# Designing a minibinder against a DUF4240 domain-containing protein

The target is a DUF4240 domain-containing protein from Bacillota.

Target sequence: MDENEFWNIISMLDWRYSGDDEKVLKRAINYLSKKPNEDIFAFYDILSKLLYDLDGIQYAKNIGEDSYINEDEPFSEDLFLYARCVVVANGKELYYEVLNTPSEMPRDLELESLLYIAPEAYEKKNDSEFEYVSKYDFETFSNKHKWMTH

Starting binder sequence: GITVEELIEEIFERFKDIKKAHIYFVANFIRSEAENNPGESVVSIGEKAAEIMKELEGEEGYKRMQELVEEAQ

Folding the sequences together gives this model.
């Protein structure tokens, strides 16, 4: 699977059902569950890379009420991850706009469920636990270079 | 009247002052609604999009969307 197919799958998200993540993701999960396991793993790797590339202080300070302030102030690593998921979920054009212009990060939006597309597709297809470890770590603070201040 | 694609283009033109993420969120709703409800009018879709813009940008965003929708008739 290449990045073009990844974005084609993202385009299957059904925004009629905004607020009901199961329905929003259903078409994408069903489509991916019919692909070879290698495509499911590649989808997860591409998603993880895209999230990893947004894991930085310049993005985290622009997510609204829960924005990063400094190391001494409370900051939710999970809410930042979920905000980055919104950027990916809304398509390729937005993703690269935000990547190049961090102030375009969404204010006060989150989509945790995007992380479960590949696991759910795999488990639907194989009737077994998704144990694949991605090449990229999407967890907040994993992209250490983008959190360093010089 | 205008097409769904033209409505989306007008939103990008008129809402350049707000975050791009919010514009794309509204645009993605409009595309999904139109694609899956072929009998729904652009005006009806636009009114639903105004409610979403209200949640994202408040009363000013709502009024601006309603004005755009009225002009699309």
């Amino acid at each position: 699977m290449d990045e073009n197919e990844f974005w084609n799958i993202i385009s299957m998200l059904d925004w009629r059902y905004s607020g009901d993540d199961e329905k929003v993701l259903k078409r994408a999960i069903n489509y991916l569950s019919k692909k070879p396991n290698e495509d499911i793993f590649a989808f997860y790797d591409i998603l993880s890379k895209l999230l990893y590339d947004l894991d930085g202080i310049q993005y985290a300070k622009n997510i609204g009420e829960d924005s990063y302030i400094n190391e001494d102030e409370p900051f939710s690593e999970d809410l930042f991850l979920y905000a980055r998921c919104v950027v990916v979920a809304n398509g390729k054009e937005l993703y690269y706009e935000v990547l190049n212009t961090p102030s375009e990060m969404p204010r006060d939006l989150e989509l945790e469920s995007l992380l479960y597309i590949a696991p759910e597709a795999y488990e639907k297809k194989n009737d077994s636990e998704f144990e694949y470890v991605s090449k990229y770590d999407f967890e907040t603070f994993s992209n250490k270079h983008k959190w360093m201040t010089h | 009247g205008i097409t769904v694609e033209e409505l989306i283009e007008e939103i990008f033109e008129r809402f350049k002052d707000i975050k791009k993420a919010h514009i794309y969120f509204v645009a993605n709703f409009i595309r999904s609604e139109a694609e899956n409800n072929p009998g729904e009018s652009v005006v009806s879709i636009g009114e639903k999009a105004a409610e979403i813009m209200k949640e994202l940008e408040g009363e000013e965003g709502y009024k601006r969307m309603q004005e755009l929708v009225e002009e699309a008739q």

All structures and binding effects here are computed, and experiments would be needed to confirm them.

## Val24 and Ile25

Valine in place of Tyr24 and isoleucine in place of Phe25, both in the binder's second helix, give a far better predicted binder. Position 24 gives up its hydrogen bond and packing with target Glu93 but stays against Leu94. Position 25 leaves target Trp15 and only grazes Asn90 and Leu109. These thinner contacts do not explain the gain. Both edits are carried forward.

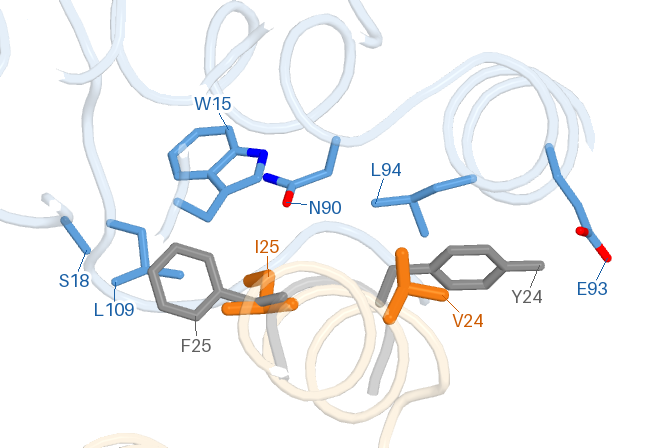
Val24 and Ile25 near target Trp15, Glu93 and Leu94, with old side chains gray, new ones orange and target residues blue. Each close-up shows one of several predicted models, with close polar atoms joined by dashes; the discussion ignores those that don't recur across predictions.

## Ser21 and Val36

With serine in place of Ala21 and valine in place of Asn36, the mutant scores far below the best design so far and cannot be placed reliably on the target. Ala21, early in the second helix, normally rests on target Leu94 and Pro106, a nonpolar patch that may suit a hydroxyl poorly. At the helix's other end, a valine side chain cannot reproduce the hydrogen bonds from Asn36 to target Arg16 and Arg27.

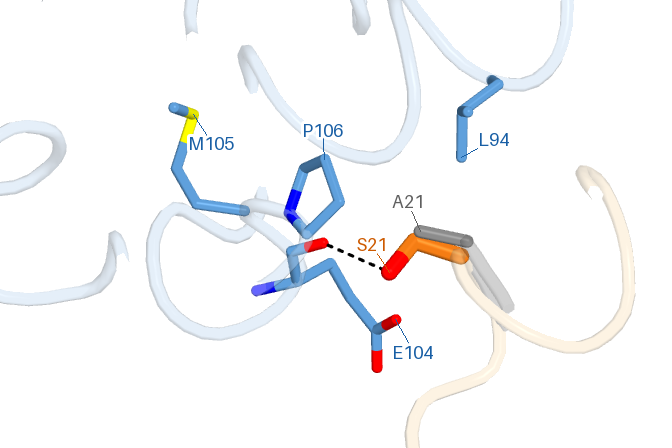
Ser21 with target Leu94, Glu104, Met105 and Pro106.

## Ala19 and Ser33

Alanine in place of Lys19, paired with serine in place of Glu33, is predicted to be deleterious. From the loop before the second helix, Lys19 hydrogen-bonds to the target backbone at Ser103 and Met105 and lies against Arg107, whereas alanine hardly reaches them. Position 33 only brushes target Arg16 in either form. New hydrogen bonds from binder His22 and Asn37 apparently fail to compensate.

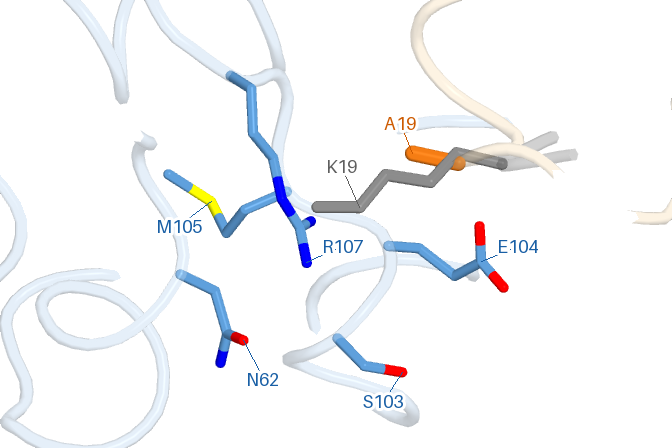
Ala19 with target Ser103, Met105 and Arg107.

## Gln20 and Leu21

The calculation strongly disfavors glutamine in place of Lys20 together with leucine in place of Ala21. No dependable complex emerges. Before the edits, Lys20 lies along target Glu97 and its backbone bonds to Glu104. Leucine may be too bulky for the neighboring spot, where alanine's methyl group meets target Leu94 and Pro106.

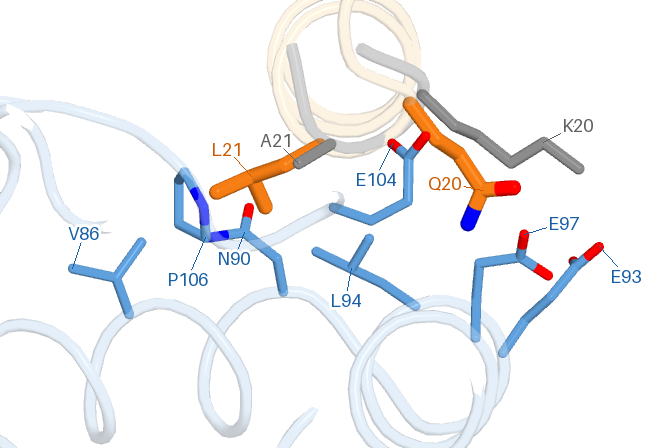
Gln20 and Leu21 overlaid on the earlier pose, near target Leu94, Glu97, Glu104 and Pro106.

## Val21 and Asn32

Valine in place of Ala21 and asparagine in place of Ser32 make a far poorer predicted binder, with an uncertain binding mode. Both edits enlarge small interface residues of the second helix: Ala21 faces target Leu94 and Pro106, while Ser32 touches target Trp15 and bonds to its backbone. Crowding is plausible, but this pair cannot show where.

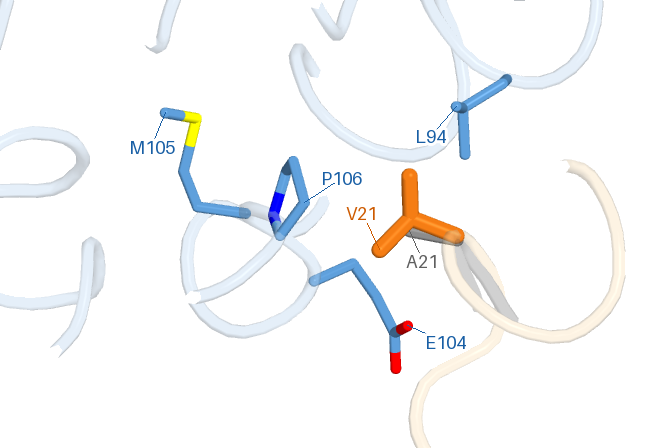
Val21 overlaid on the earlier pose, beside target Leu94 and Pro106.

## Tyr20, Ile32 and Pro56

Tyrosine in place of Lys20, isoleucine in place of Ser32 and proline in place of Leu56 are together predicted to be highly deleterious. With no trustworthy pose, the reasons are conjectural. Tyrosine removes a positive charge near target Glu97, and isoleucine removes a hydroxyl beside target Trp15. Proline may distort the third helix, where Leu56 meets target Leu109.

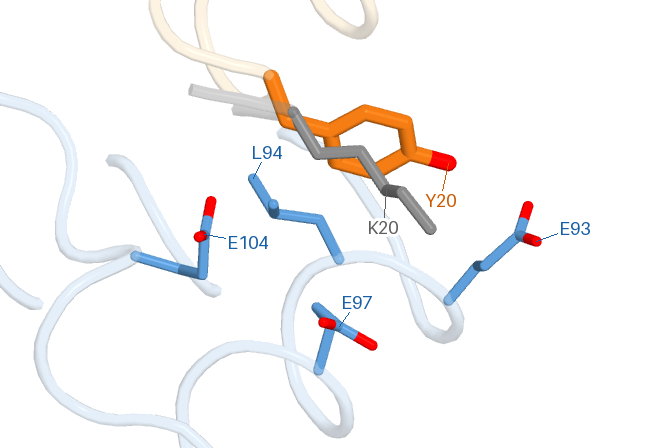
Tyr20 with target Glu93, Leu94, Glu97 and Glu104.

## Tyr19, Asn20 and Trp22

A mutant with tyrosine in place of Lys19, asparagine in place of Lys20 and tryptophan in place of His22 scores far below the best design so far. Its placement is unresolved. It loses two lysines that engage the target backbone or side chains around Glu104, and adds a large ring where His22 only skims target Pro106 and Arg107. Any of these could contribute.

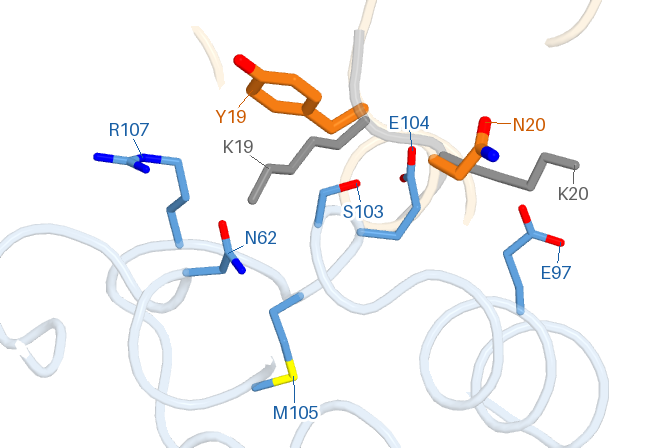
Tyr19 and Asn20 overlaid on the earlier pose, near target Glu97, Glu104 and Arg107.

## Ala19 and Val36

Alanine in place of Lys19, now with valine in place of Asn36, is strongly disfavored by the calculation. Position 19 again loses its hydrogen bonds. Val36 stays against target Arg16 but bonds to neither it nor Arg27. Removing polar links at both ends of the helix probably accounts for the drop.

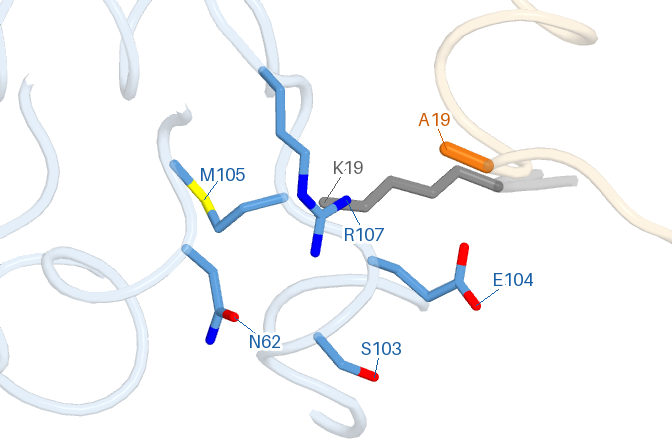
Ala19 beside target Ser103, Glu104, Met105 and Arg107.

## Glu19 and Tyr36

Glutamate in place of Lys19, combined with tyrosine in place of Asn36, is predicted to be beneficial. Lysine holds a like charge close to target Arg107, whereas glutamate forms a salt bridge with it, at the cost of lysine's hydrogen bonds. Tyr36 keeps a hydrogen bond to target Arg27 and spreads its ring across Asp14, Arg16 and Arg27. Either gain could outweigh the contacts lost at binder Lys20 and Leu56. Both edits are kept.

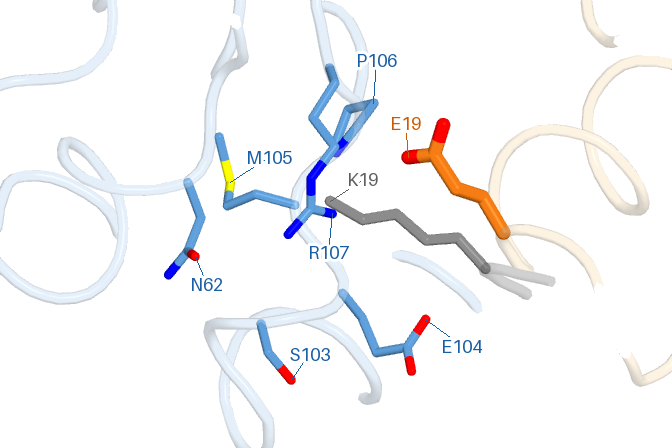
Glu19 with target Ser103, Met105 and Arg107.

## Ser25 and Gln36

Serine in place of Ile25 and glutamine in place of Tyr36 yield a much poorer predicted binder that lacks a reliable pose. Glutamine can hydrogen-bond but offers no broad ring to the target arginines. Ile25 has only faint contact with target Asn90 and Leu109, although serine could also weaken the binder's helix.

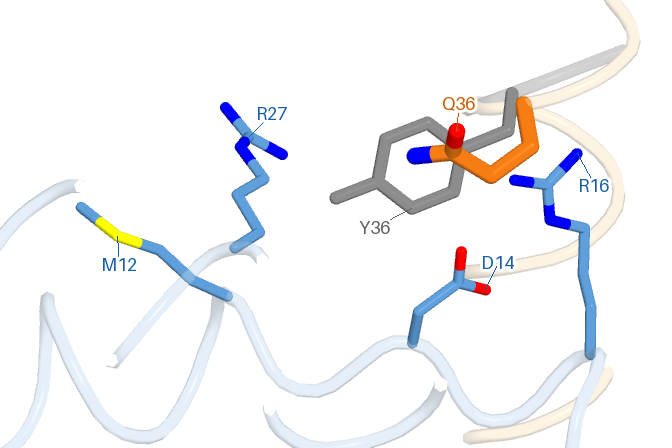
Gln36 overlaid on the earlier pose, near target Met12, Asp14, Arg16 and Arg27.

## Gln19, Trp29 and Asn32

Glutamine in place of Glu19, tryptophan in place of Phe29 and asparagine in place of Ser32 are jointly predicted to be neutral. Gln19 trades the salt bridge for a hydrogen bond to the backbone of target Arg107. In mid-helix, Trp29 loses phenylalanine's packing against target Arg16, while Asn32 keeps the bond to target Trp15 and also meets Asp14 and Arg16. Asparagine can evidently fit here, which casts suspicion on Val21 in their earlier pairing. These edits are not kept.

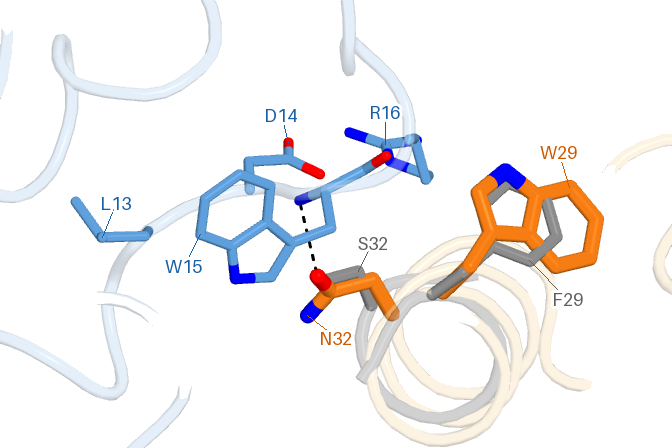
Trp29 and Asn32 with target Leu13, Asp14, Trp15 and Arg16.

## Ser19, Tyr24 and Gln35

The calculation favors serine in place of Glu19, tyrosine in place of Val24 and glutamine in place of Glu35. The restored Tyr24 covers target Glu93, Leu94 and Glu97 and hydrogen-bonds to Glu97, where valine reaches only Leu94. Ser19 forfeits the salt bridge, but binder Lys20 regains its packing and backbone hydrogen bond with target Glu104. Gln35 just reaches target Ser11. All three edits are carried forward, and none can be credited alone.

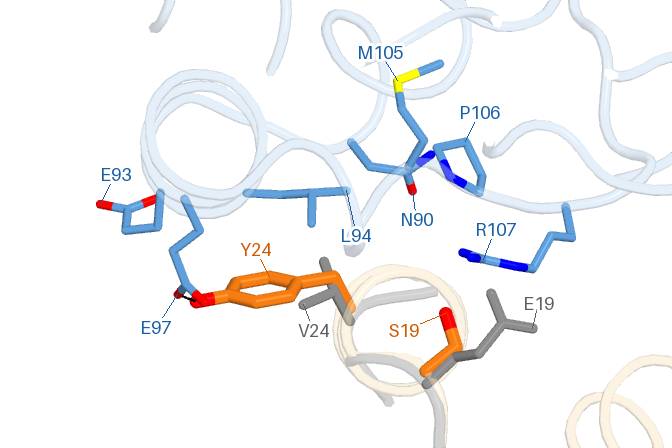
Ser19 and Tyr24 with target Glu93, Leu94, Glu97 and Arg107.

## Asp28 and Tyr29

With aspartate in place of Asn28 and tyrosine in place of Phe29, the mutant scores below the best design so far. Asn28, in mid-helix, hydrogen-bonds to both the backbone and side chain of target Asn90. Aspartate lacks the amide donor and loses both bonds. That is the likelier cost, since Tyr29 stays on target Arg16 and adds contact with Trp15.

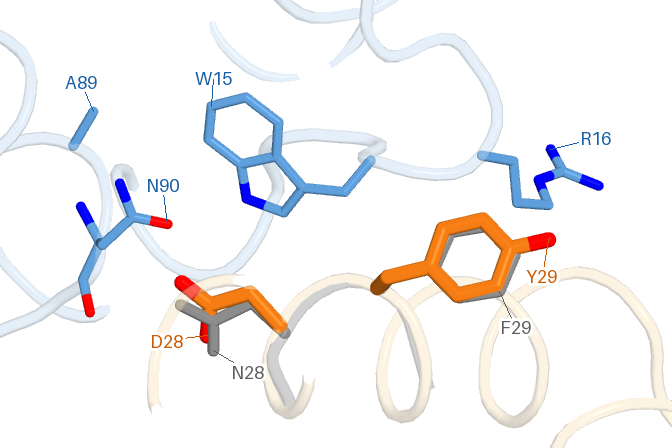
Asp28 and Tyr29 with target Trp15, Arg16 and Asn90.

## Met20, Leu25 and Ser28

Methionine in place of Lys20, leucine in place of Ile25 and serine in place of Asn28 produce a far poorer predicted binder. Position 20 loses its salt bridge to target Glu97 and its bond to Glu104, moving onto Pro106. Leu25 merely grazes target Ser18, and Ser28 bonds to the side chain of target Asn90 but no longer its backbone. Binder Ala21 and Tyr24 also lose contacts, suggesting that the helix shifts.

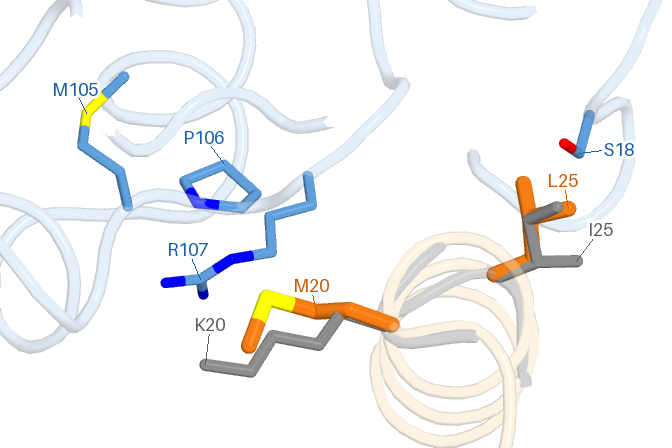
Met20 and Leu25 near target Ser18 and Pro106, with the old binder overlaid on the new pose.

## Val29 and Gly32

Valine in place of Phe29 plus glycine in place of Ser32 is predicted to be strongly deleterious. Position 29 moves from target Arg16 to Trp15. Glycine loses serine's hydrogen bonds to the target backbone at Leu13 and Trp15, and its flexibility may loosen the helix, consistent with contacts lost at binder Tyr36 and Asn37.

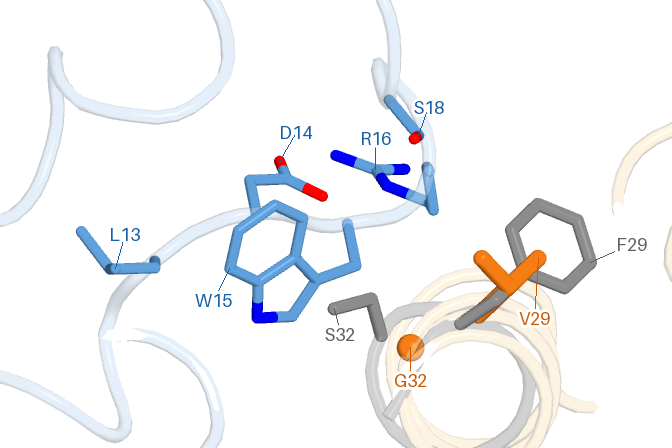
Val29 and Gly32 with target Leu13, Trp15 and Arg16.

## Leu21 and Asp37

Leucine in place of Ala21, with aspartate in place of Asn37, scores far below the best design so far. Leu21 keeps target Pro106 but exchanges Leu94 for Asn90 and Leu109, and binder Lys20 loses its bond to target Glu104, again suggesting too much bulk. In the loop after the helix, Asp37 drops asparagine's hydrogen bond to target Arg16 despite its complementary charge.

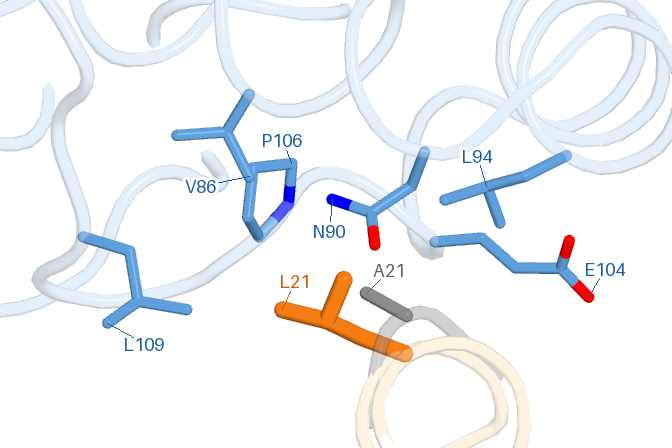
Leu21 among target Asn90, Leu94, Pro106 and Leu109.

## Gln24 and Gly29

The calculation heavily disfavors glutamine in place of Tyr24 combined with glycine in place of Phe29. Gln24 retains only target Leu94, losing Glu93 and Glu97. Gly29 leaves target Arg16, as do binder Glu33 and Asn37. Lost aromatic surface and a less stable helix are both plausible causes.

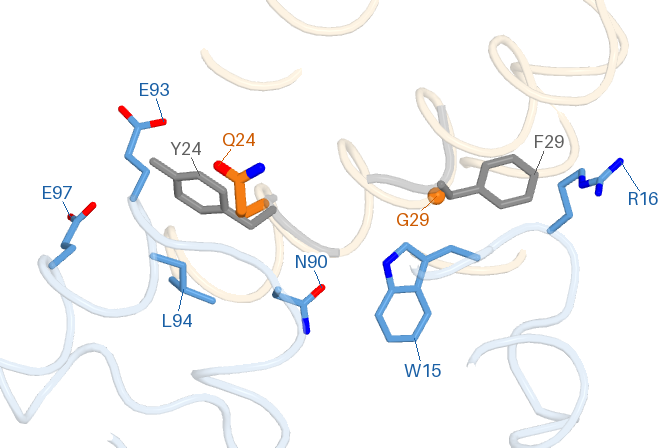
Gln24 and Gly29 with target Arg16, Glu93, Leu94 and Glu97.

## Met28 and Tyr32

Methionine in place of Asn28 and tyrosine in place of Ser32 give a far poorer predicted binder with no convincing docked structure. Methionine cannot replace the amide's hydrogen bonds to target Asn90, and tyrosine is probably too large where serine approaches the target backbone at Leu13 and Trp15.

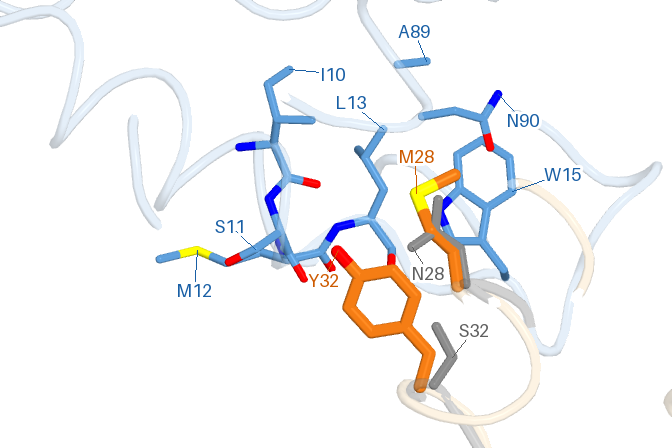
Met28 and Tyr32 overlaid on the earlier pose, near target Leu13, Trp15 and Asn90.

## Ser21, Asp33 and Phe56

Serine in place of Ala21, aspartate in place of Glu33 and phenylalanine in place of Leu56 are together predicted to be highly deleterious. Ser21 keeps alanine's packing and adds a bond to the backbone of target Glu104. Position 33 still meets target Arg16, and position 56 has no steady contact either way. Binder Tyr24 loses its bond to target Glu97, but the contacts hardly explain so large a drop.

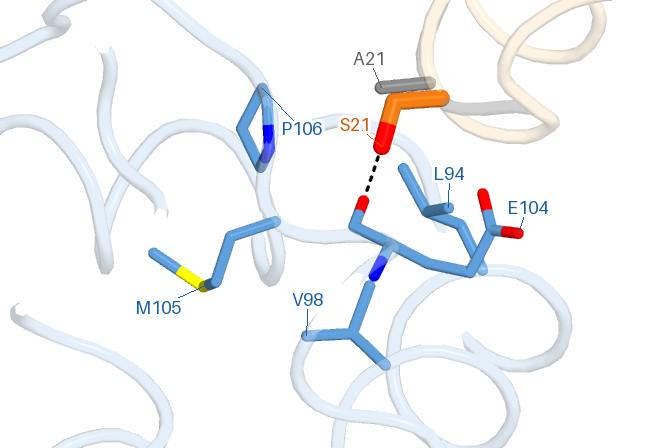
Ser21 beside target Leu94, Glu104 and Pro106.

## The final design

The best design overall comes from the Ser19, Tyr24 and Gln35 mutant. It differs from the start by Ser19, Ile25, Gln35 and Tyr36, and is a far better predicted binder, with a confidently modelled interface.

Final binder sequence: GITVEELIEEIFERFKDISKAHIYIVANFIRSEAQYNPGESVVSIGEKAAEIMKELEGEEGYKRMQELVEEAQ

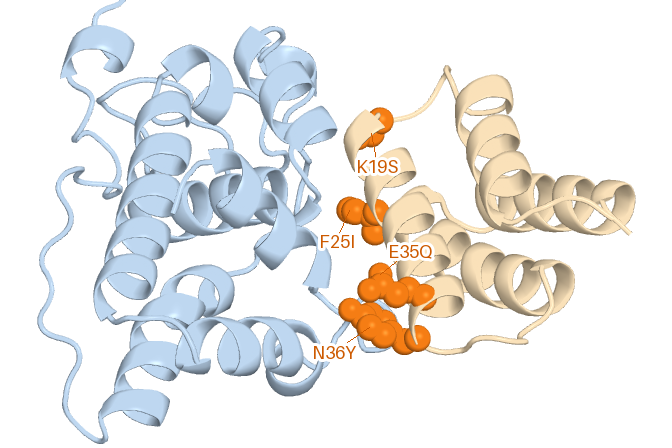
The final complex, with the target pale blue, the binder pale orange and side chains that differ from the start as orange spheres.

## What this target wants from a binder

The predictions favor an interface carried by the binder's second helix, although grouped edits make each preference an inference. Early in the helix, they favor lysine at 20 beside target Glu97 and Glu104, and a small nonpolar alanine at 21 against target Leu94 and Pro106. Position 24 accepts valine or tyrosine on target Leu94, with tyrosine also bonding to Glu97. Isoleucine at 25 accompanies every improvement despite little contact.

Farther along, they favor an amide at 28 for target Asn90, an aromatic ring at 29 for target Arg16, and a compact hydrogen-bonding residue at 32 for the target backbone at Trp15. Tyrosine at 36 covers target Asp14, Arg16 and Arg27, and asparagine at 37 bonds to Arg16. Loop position 19 accommodates several polar residues.

The calculation disfavors mutants that enlarge Ala21, replace Lys20 or Asn28, put bulky isoleucine or tyrosine at 32 or valine at 36, or introduce glycine or proline into the helices.